A binder for this site on the Grx4-family monothiol glutaredoxin from a Marinimicrobia bacterium had to cover exposed aromatic and proline rings while accommodating the charges around them, basic in one area and acidic in others. All structures were computed, and effects on binding were inferred from those models rather than measured.

Target sequence: MVFIKGTKEMPMCGFSATVVNILNMYNLDYEFTNVLEDPNIRLKLSEFSNWPTIPQLFHNGELIGGCDITVELHNSGELKKIFEQ

Starting design, a 92-residue helical minibinder: SLFRELAREARRIKRRHGSLLAAELIMAMLELAELTPPEEIERTLHRYVDELIRRRPDVSPAFVRDLREFIRLIRRAAEGGVDMAAVAAELR

The predicted pose of the binder on its target:
């Protein structure tokens, strides 16, 4: 699950676009939630995860991170290992 | 104006610390401030700075100080009626 601004086909911010592009490299069938559909989605997400940035990437119900951490994990090869779990 | 001061300070912080995380946090703080009552802004945003420190203990004290001072400026700008979404758009 990834929480983004926009859709997988049309990300609405550069941070969301970056994460979507990375996820598409892994040929994953992942779900998304567009936080722009309702401001309450963003507020509830940030309260739930205790983290303020969008996007937010979750794997197996755990927050992996936002854009910066996703990029770091992708570049180090660790993101591939996470998705293999 | 408080608008221009807020935008200028946001750019200063992003330039000084030069990280993707700094850019993400600055935008997030402005966008959440738009959704947060002015009297709750400082408490809400300081909680996220506390979480940053917990998750990234290697962040510099200067970055943390800049974020906490930025929160104070956000609260003042919100009380002054500044449109936080417009500030965020200016920074994109």

Each variant was compared with the parent sequence, meaning the best design up to that point. Residues belong to the binder unless assigned to the target.

## Variant 1: positions 20 and 52

Together, p.Leu20Met and p.Leu52Ile were predicted to diminish binding sharply. Leu20 had rested against target Phe15, Cys67 and Asp68, and Leu52 against target Trp51. The variant could not be placed reliably, so a need for leucine's shape at either site remained conjecture.

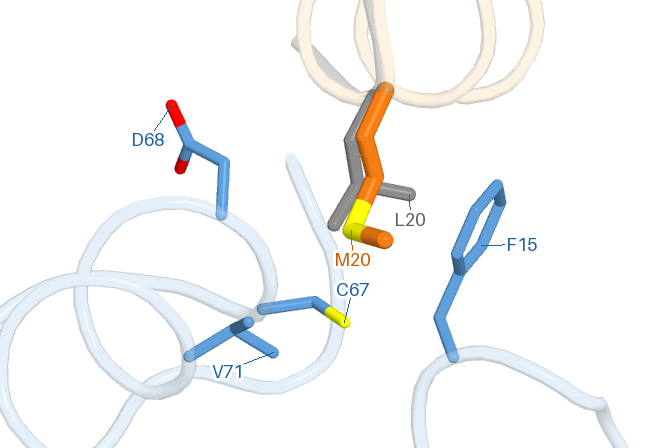
The p.Leu20Met mutation laid onto the parent pose, with the old side chain gray, the new one orange and target Phe15, Cys67 and Asp68 blue. In every panel, a dashed line is a polar contact in that particular model; the discussion ignores those that don't recur across predictions.

## Variant 2: positions 51 and 52

With p.Glu51Arg and p.Leu52Phe, predicted binding was greatly reduced. Both original residues had touched target Trp51, and Glu51 had hydrogen-bonded to target Asn50. Charge reversal or added bulk may have disturbed this patch, but no dependable complex emerged.

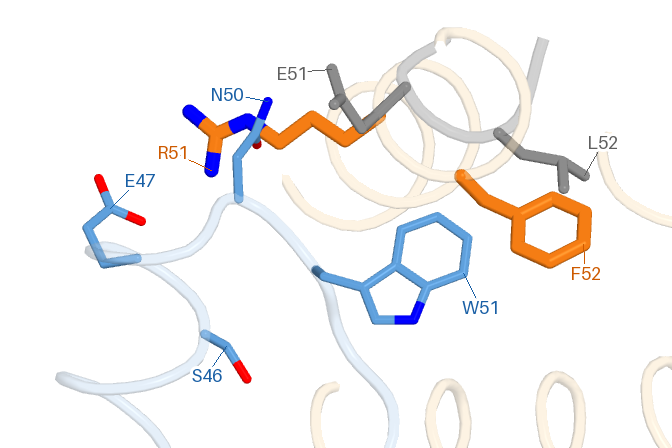
The p.Glu51Arg and p.Leu52Phe mutations overlaid on the parent pose near target Asn50 and Trp51.

## Variant 3: positions 20 and 32

Pairing p.Leu20Phe with p.Leu32Gln reduced predicted binding severely. Phe20 kept leucine's partners, whereas Gln32 only grazed the surface where Leu32 had packed against target Arg42 and Pro52. Tyr48 also lost its hold on target Ser46. The polar glutamine seemed the likelier cause, though it was not tested alone.

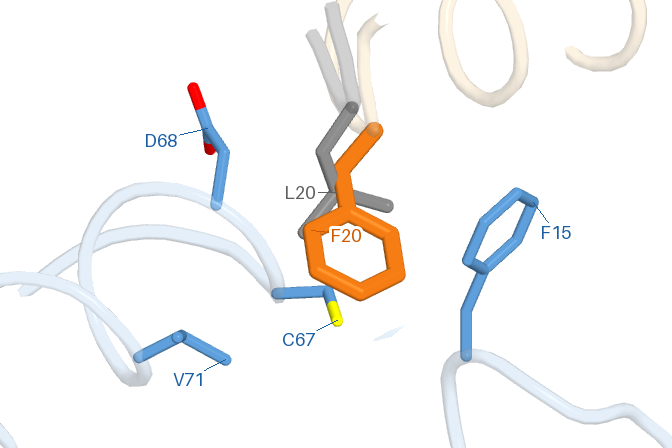
The p.Leu20Phe mutation beside target Phe15, Cys67 and Asp68.

## Variant 4: positions 24, 25 and 31

The combination of p.Glu24Gly, p.Leu25Asn and p.Glu31Arg was predicted to diminish binding greatly. Glu24 had hydrogen-bonded to the target backbone at Cys67 and Asp68, Leu25 had covered target Trp51 and Thr53, and Glu31 had formed salt bridges with target Lys5 and Arg42. No trustworthy pose was found, but glycine lacks a side chain for those bonds, and arginine would probably repel the basic pair.

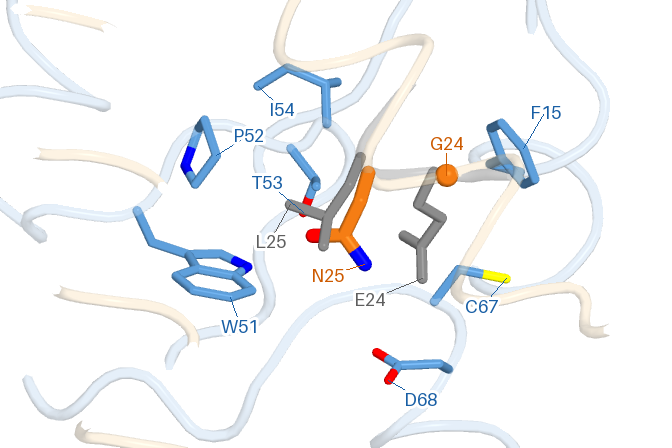
The p.Glu24Gly and p.Leu25Asn mutations superimposed on the parent pose, with target Trp51, Thr53, Cys67 and Asp68.

## Variant 5: positions 35 and 47

After p.Leu35Phe and p.Arg47Gln, predicted binding was much reduced. Leu35 had lain against target Pro39 and Leu43, while Arg47 had hydrogen-bonded to target Asn50. The variant's placement was too uncertain to explain the loss.

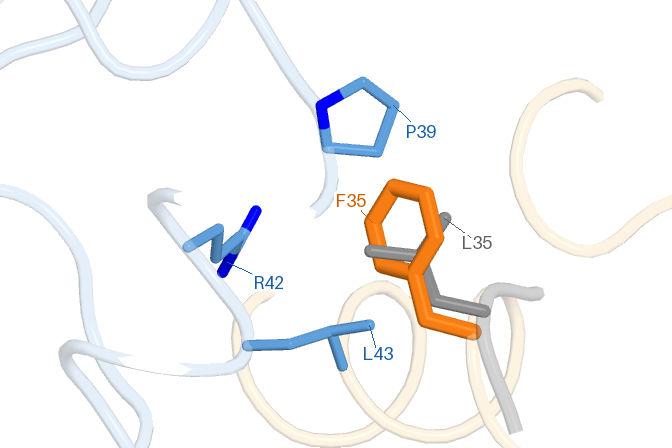
The p.Leu35Phe mutation laid onto the parent pose beside target Pro39, Arg42 and Leu43.

## Variant 6: positions 20 and 24

Introducing p.Leu20Tyr and p.Glu24Asp strongly diminished predicted binding, leaving no credible pose. Both original side chains had contacted target Phe15 and Cys67. Aspartate, one carbon shorter, may have failed to reach the target backbone, although tyrosine's bulk could also have mattered.

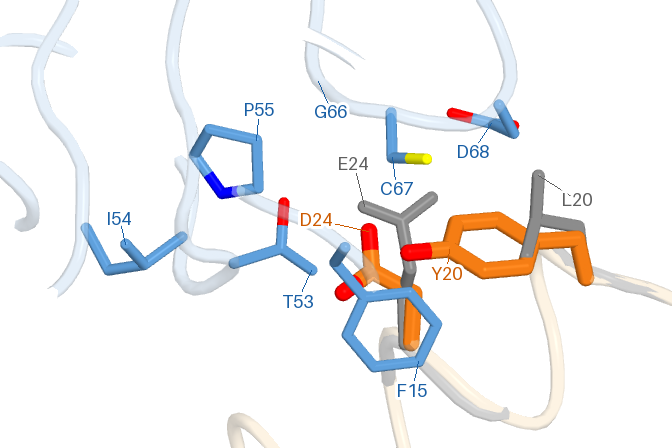
The p.Glu24Asp and p.Leu20Tyr mutations overlaid on the parent pose near target Phe15, Cys67 and Asp68.

## Variant 7: positions 24 and 48

When p.Glu24Asp came with p.Tyr48Met, predicted binding was again greatly reduced. Tyr48 had spanned target Ser46, Asn50, Trp51 and Pro52, hydrogen-bonding to the serine's backbone. Methionine offers neither ring nor hydroxyl, so either mutation could have been responsible, and no reliable structure separated them.

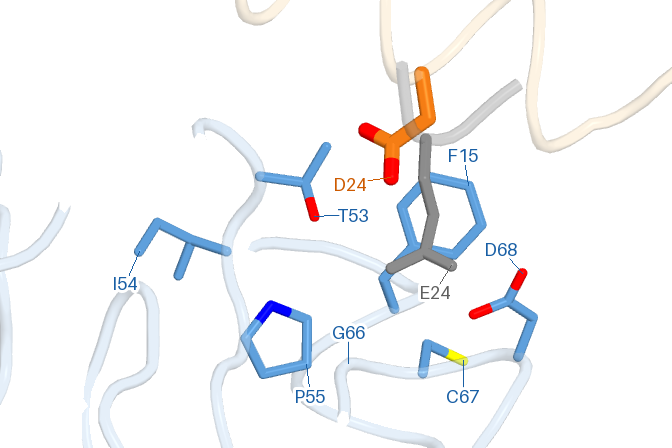
The p.Glu24Asp mutation with target Phe15, Thr53, Cys67 and Asp68.

## Variant 8: positions 27 and 44

The mutations p.Met27Glu and p.Thr44Arg were predicted to boost binding. Met27 had merely brushed target Phe15; Glu27 packed against it and formed a salt bridge with target Lys5. Arg44 paired with target Glu47, where threonine had made no lasting contact. Matching these charges plausibly explained the gain, and both mutations entered the parent sequence.

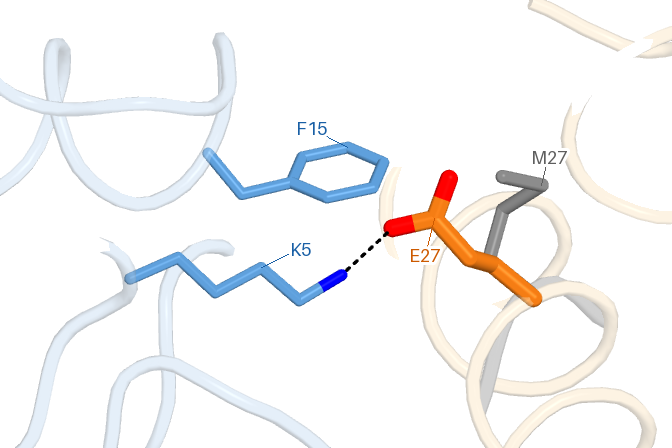
The p.Met27Glu mutation beside target Lys5 and Phe15.

## Variant 9: positions 28, 36 and 45

With p.Ala28Gly, p.Thr36Val and p.Leu45Phe, predicted binding was improved, and all three were kept. Gly28 gave up alanine's packing against target Pro52 and Thr53, Val36 skimmed target Leu43, and Phe45 had no consistent target partner.

Elsewhere, Glu24 gained a hydrogen bond to target Thr53, Met29 met target Pro52, and Leu35 replaced Leu32 against target Arg42, though Ala23 loosened from target Phe15. Removing a methyl group may have let the second helix settle differently, but no single mutation could be credited.

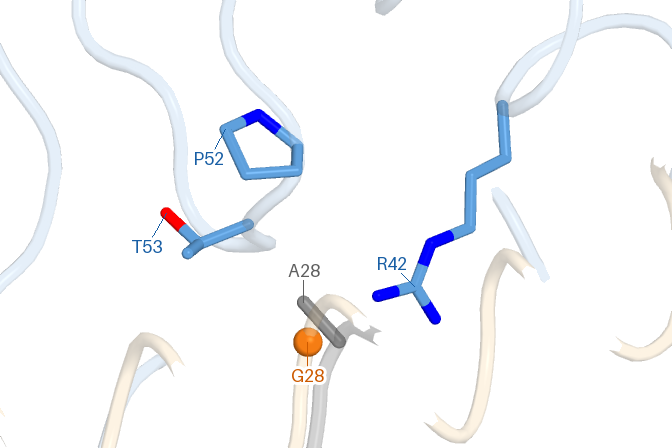
The p.Ala28Gly mutation facing target Arg42, Pro52 and Thr53.

## Variant 10: positions 31 and 47

Combining p.Glu31Asp and p.Arg47His reduced predicted binding. Glu31 had bridged target Lys5 and Arg42, but Asp31 reached only the lysine. His47 lost the salt bridge that Arg47 made with target Glu47 in this parent sequence. Losing two charge pairs was a plausible cause.

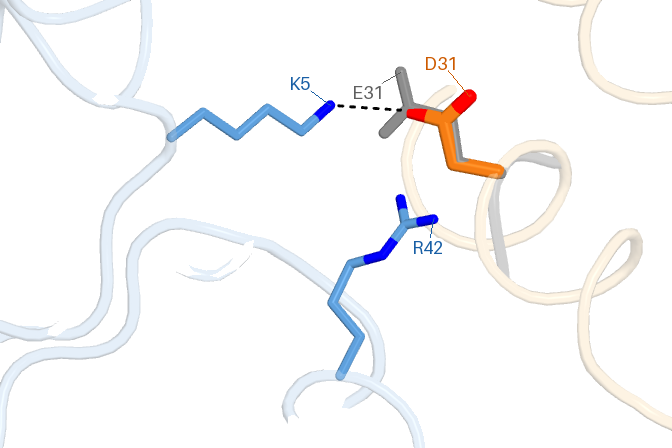
The p.Glu31Asp mutation near target Lys5 and Arg42.

## Variant 11: positions 21, 25 and 44

The set p.Leu21Ala, p.Leu25Ser and p.Arg44Gln was predicted to diminish binding steeply. Ala21 still met target Asp68, but Ser25 lost leucine's packing against target Trp51 and Pro52, and Gln44 lost the salt bridge to target Glu47. Glu24's bond to target Thr53 also disappeared, suggesting both nonpolar and polar costs.

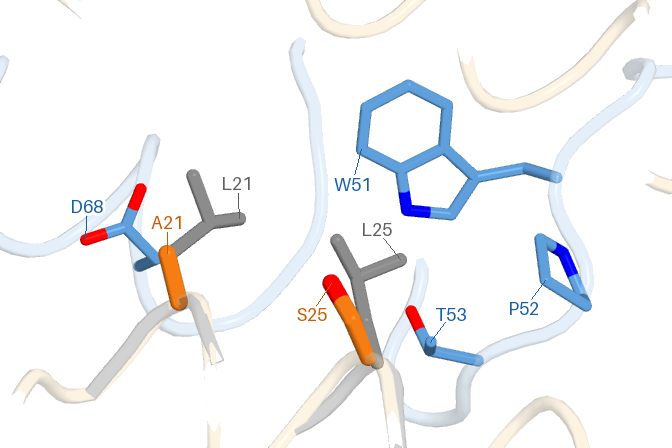
The p.Leu25Ser and p.Leu21Ala mutations with target Trp51, Pro52, Thr53 and Asp68.

## Variant 12: positions 25, 32 and 92

For p.Leu25Val, p.Leu32Tyr and p.Arg92Trp, predicted binding was heavily reduced. Val25, although nonpolar, fell short of target Trp51 and Pro52. Tyr32 kept leucine's contacts and added target Leu43, but Met29 left target Pro52. Trp92 removed a positive charge near target Lys5 without gaining contact. Lost packing apparently outweighed any benefit.

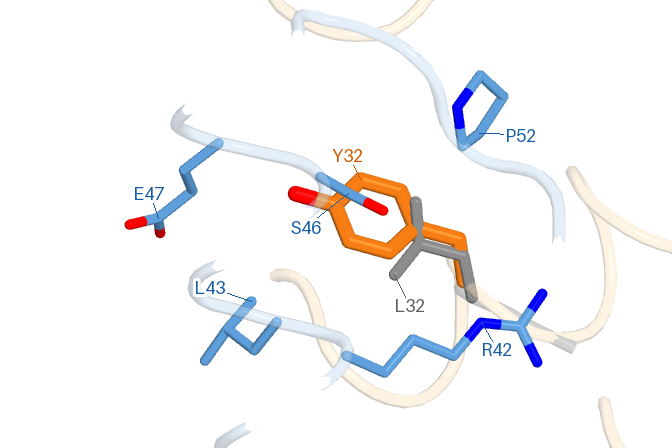
The p.Leu32Tyr mutation among target Leu43, Ser46 and Pro52.

## Variant 13: positions 25, 31 and 36

Together, p.Leu25Gly, p.Glu31Asp and p.Val36Ser greatly reduced predicted binding. Asp31 kept both salt bridges this time, and position 36 remained marginal. Suspicion therefore fell on Gly25, which, like serine and valine before it, lost target Trp51 and Pro52 while Glu24 lost its bond to target Thr53.

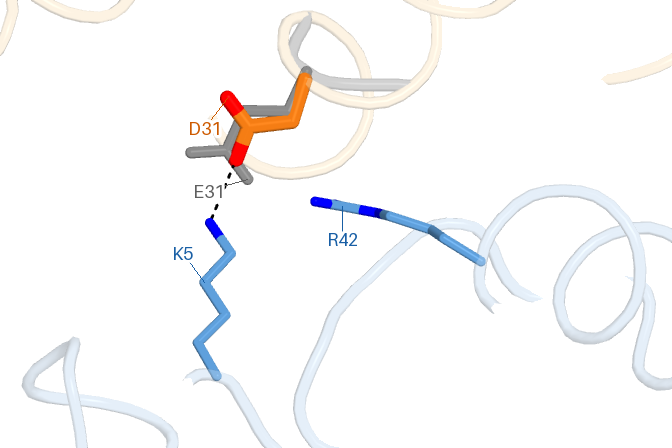
The p.Glu31Asp mutation alongside target Lys5 and Arg42.

## Variant 14: positions 29 and 91

The pair p.Met29Leu and p.Leu91Asn was predicted to boost binding and joined the parent sequence. Leu29 lay against target Pro52 as methionine had, and position 91 had no stable target contact before or after. The contacts did not explain the gain.

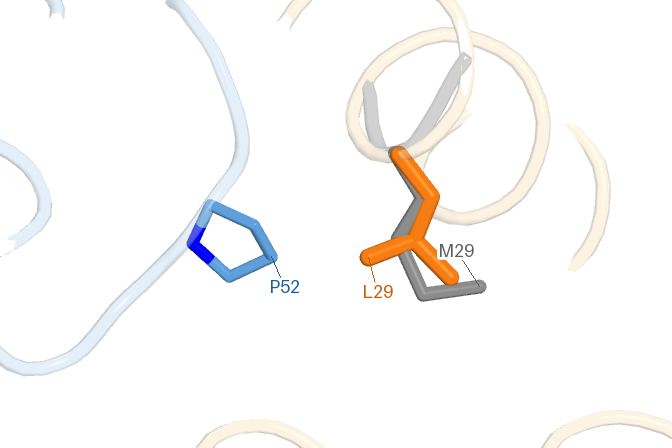
The p.Met29Leu mutation next to target Pro52.

## Variant 15: positions 21, 23 and 47

With p.Leu21Arg, p.Ala23Val and p.Arg47Gln, predicted binding was essentially unchanged, so the parent sequence was retained. Arg21 added salt bridges to target Asp68 and Glu72, Val23 packed more fully against target Phe15, and position 47 stayed peripheral. These gains were perhaps offset as Glu24, Leu25 and Glu27 lost interactions with target Thr53, Trp51 and Lys5, respectively.

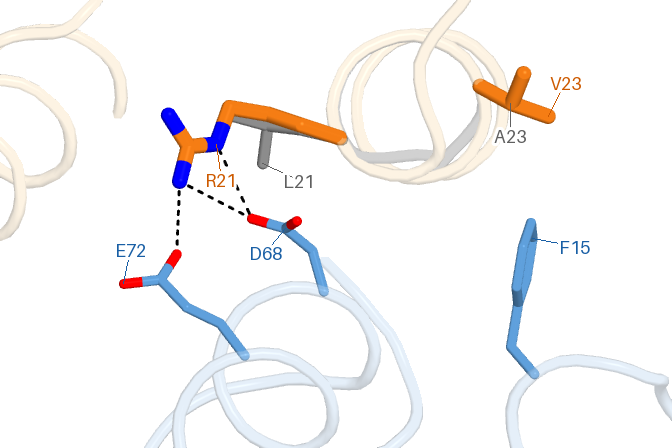
The p.Leu21Arg and p.Ala23Val mutations with target Phe15, Asp68 and Glu72.

## Variant 16: positions 29 and 32

Introducing p.Leu29Arg and p.Leu32Ala diminished predicted binding sharply. Both leucines had packed against target Pro52, which their replacements scarcely reached. Glu24 also lost target Thr53, and Leu25 lost target Trp51. A charged side chain and a very small one probably covered the proline ring poorly.

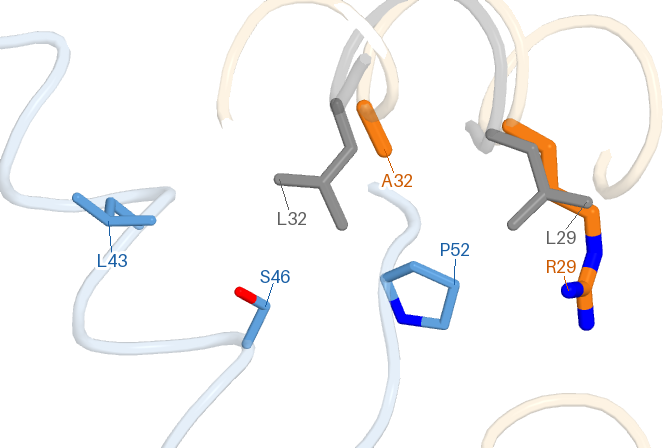
The p.Leu32Ala and p.Leu29Arg mutations near target Leu43, Ser46 and Pro52.

## The resulting design

The best design carried p.Met27Glu, p.Ala28Gly, p.Met29Leu, p.Thr36Val, p.Thr44Arg, p.Leu45Phe and p.Leu91Asn, and its predicted binding was greatly improved over the start, with a confidently modelled interface.

Final sequence: SLFRELAREARRIKRRHGSLLAAELIEGLLELAELVPPEEIERRFHRYVDELIRRRPDVSPAFVRDLREFIRLIRRAAEGGVDMAAVAAENR

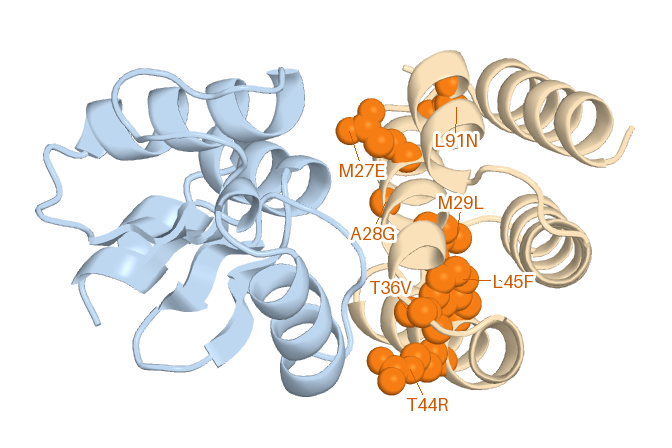
The final complex, with the target pale blue, the binder pale orange and side chains that differ from the start as orange spheres.

The predictions favored a nonpolar center over target Trp51 and Pro52, built from leucines at 25, 29, 32 and 52 and the ring of Tyr48, with Leu20 against target Phe15. Glycine at 28 suited this arrangement, though its own contribution was never isolated.

Around that center, they favored long, charged side chains: Glu24 for hydrogen bonds to target Thr53 and the backbone of target Cys67 and Asp68, Glu27 and Glu31 for the target's Lys5 and Arg42 patch, Arg44 for target Glu47, and the never-mutated Arg56 for target Asp68 and Glu72. Although the evidence came from combined mutations, the predictions argued against shortening Glu24 or Glu31, putting small or polar residues at 25, 29 or 32, and expecting a gain from new salt bridges that come at the cost of existing contacts.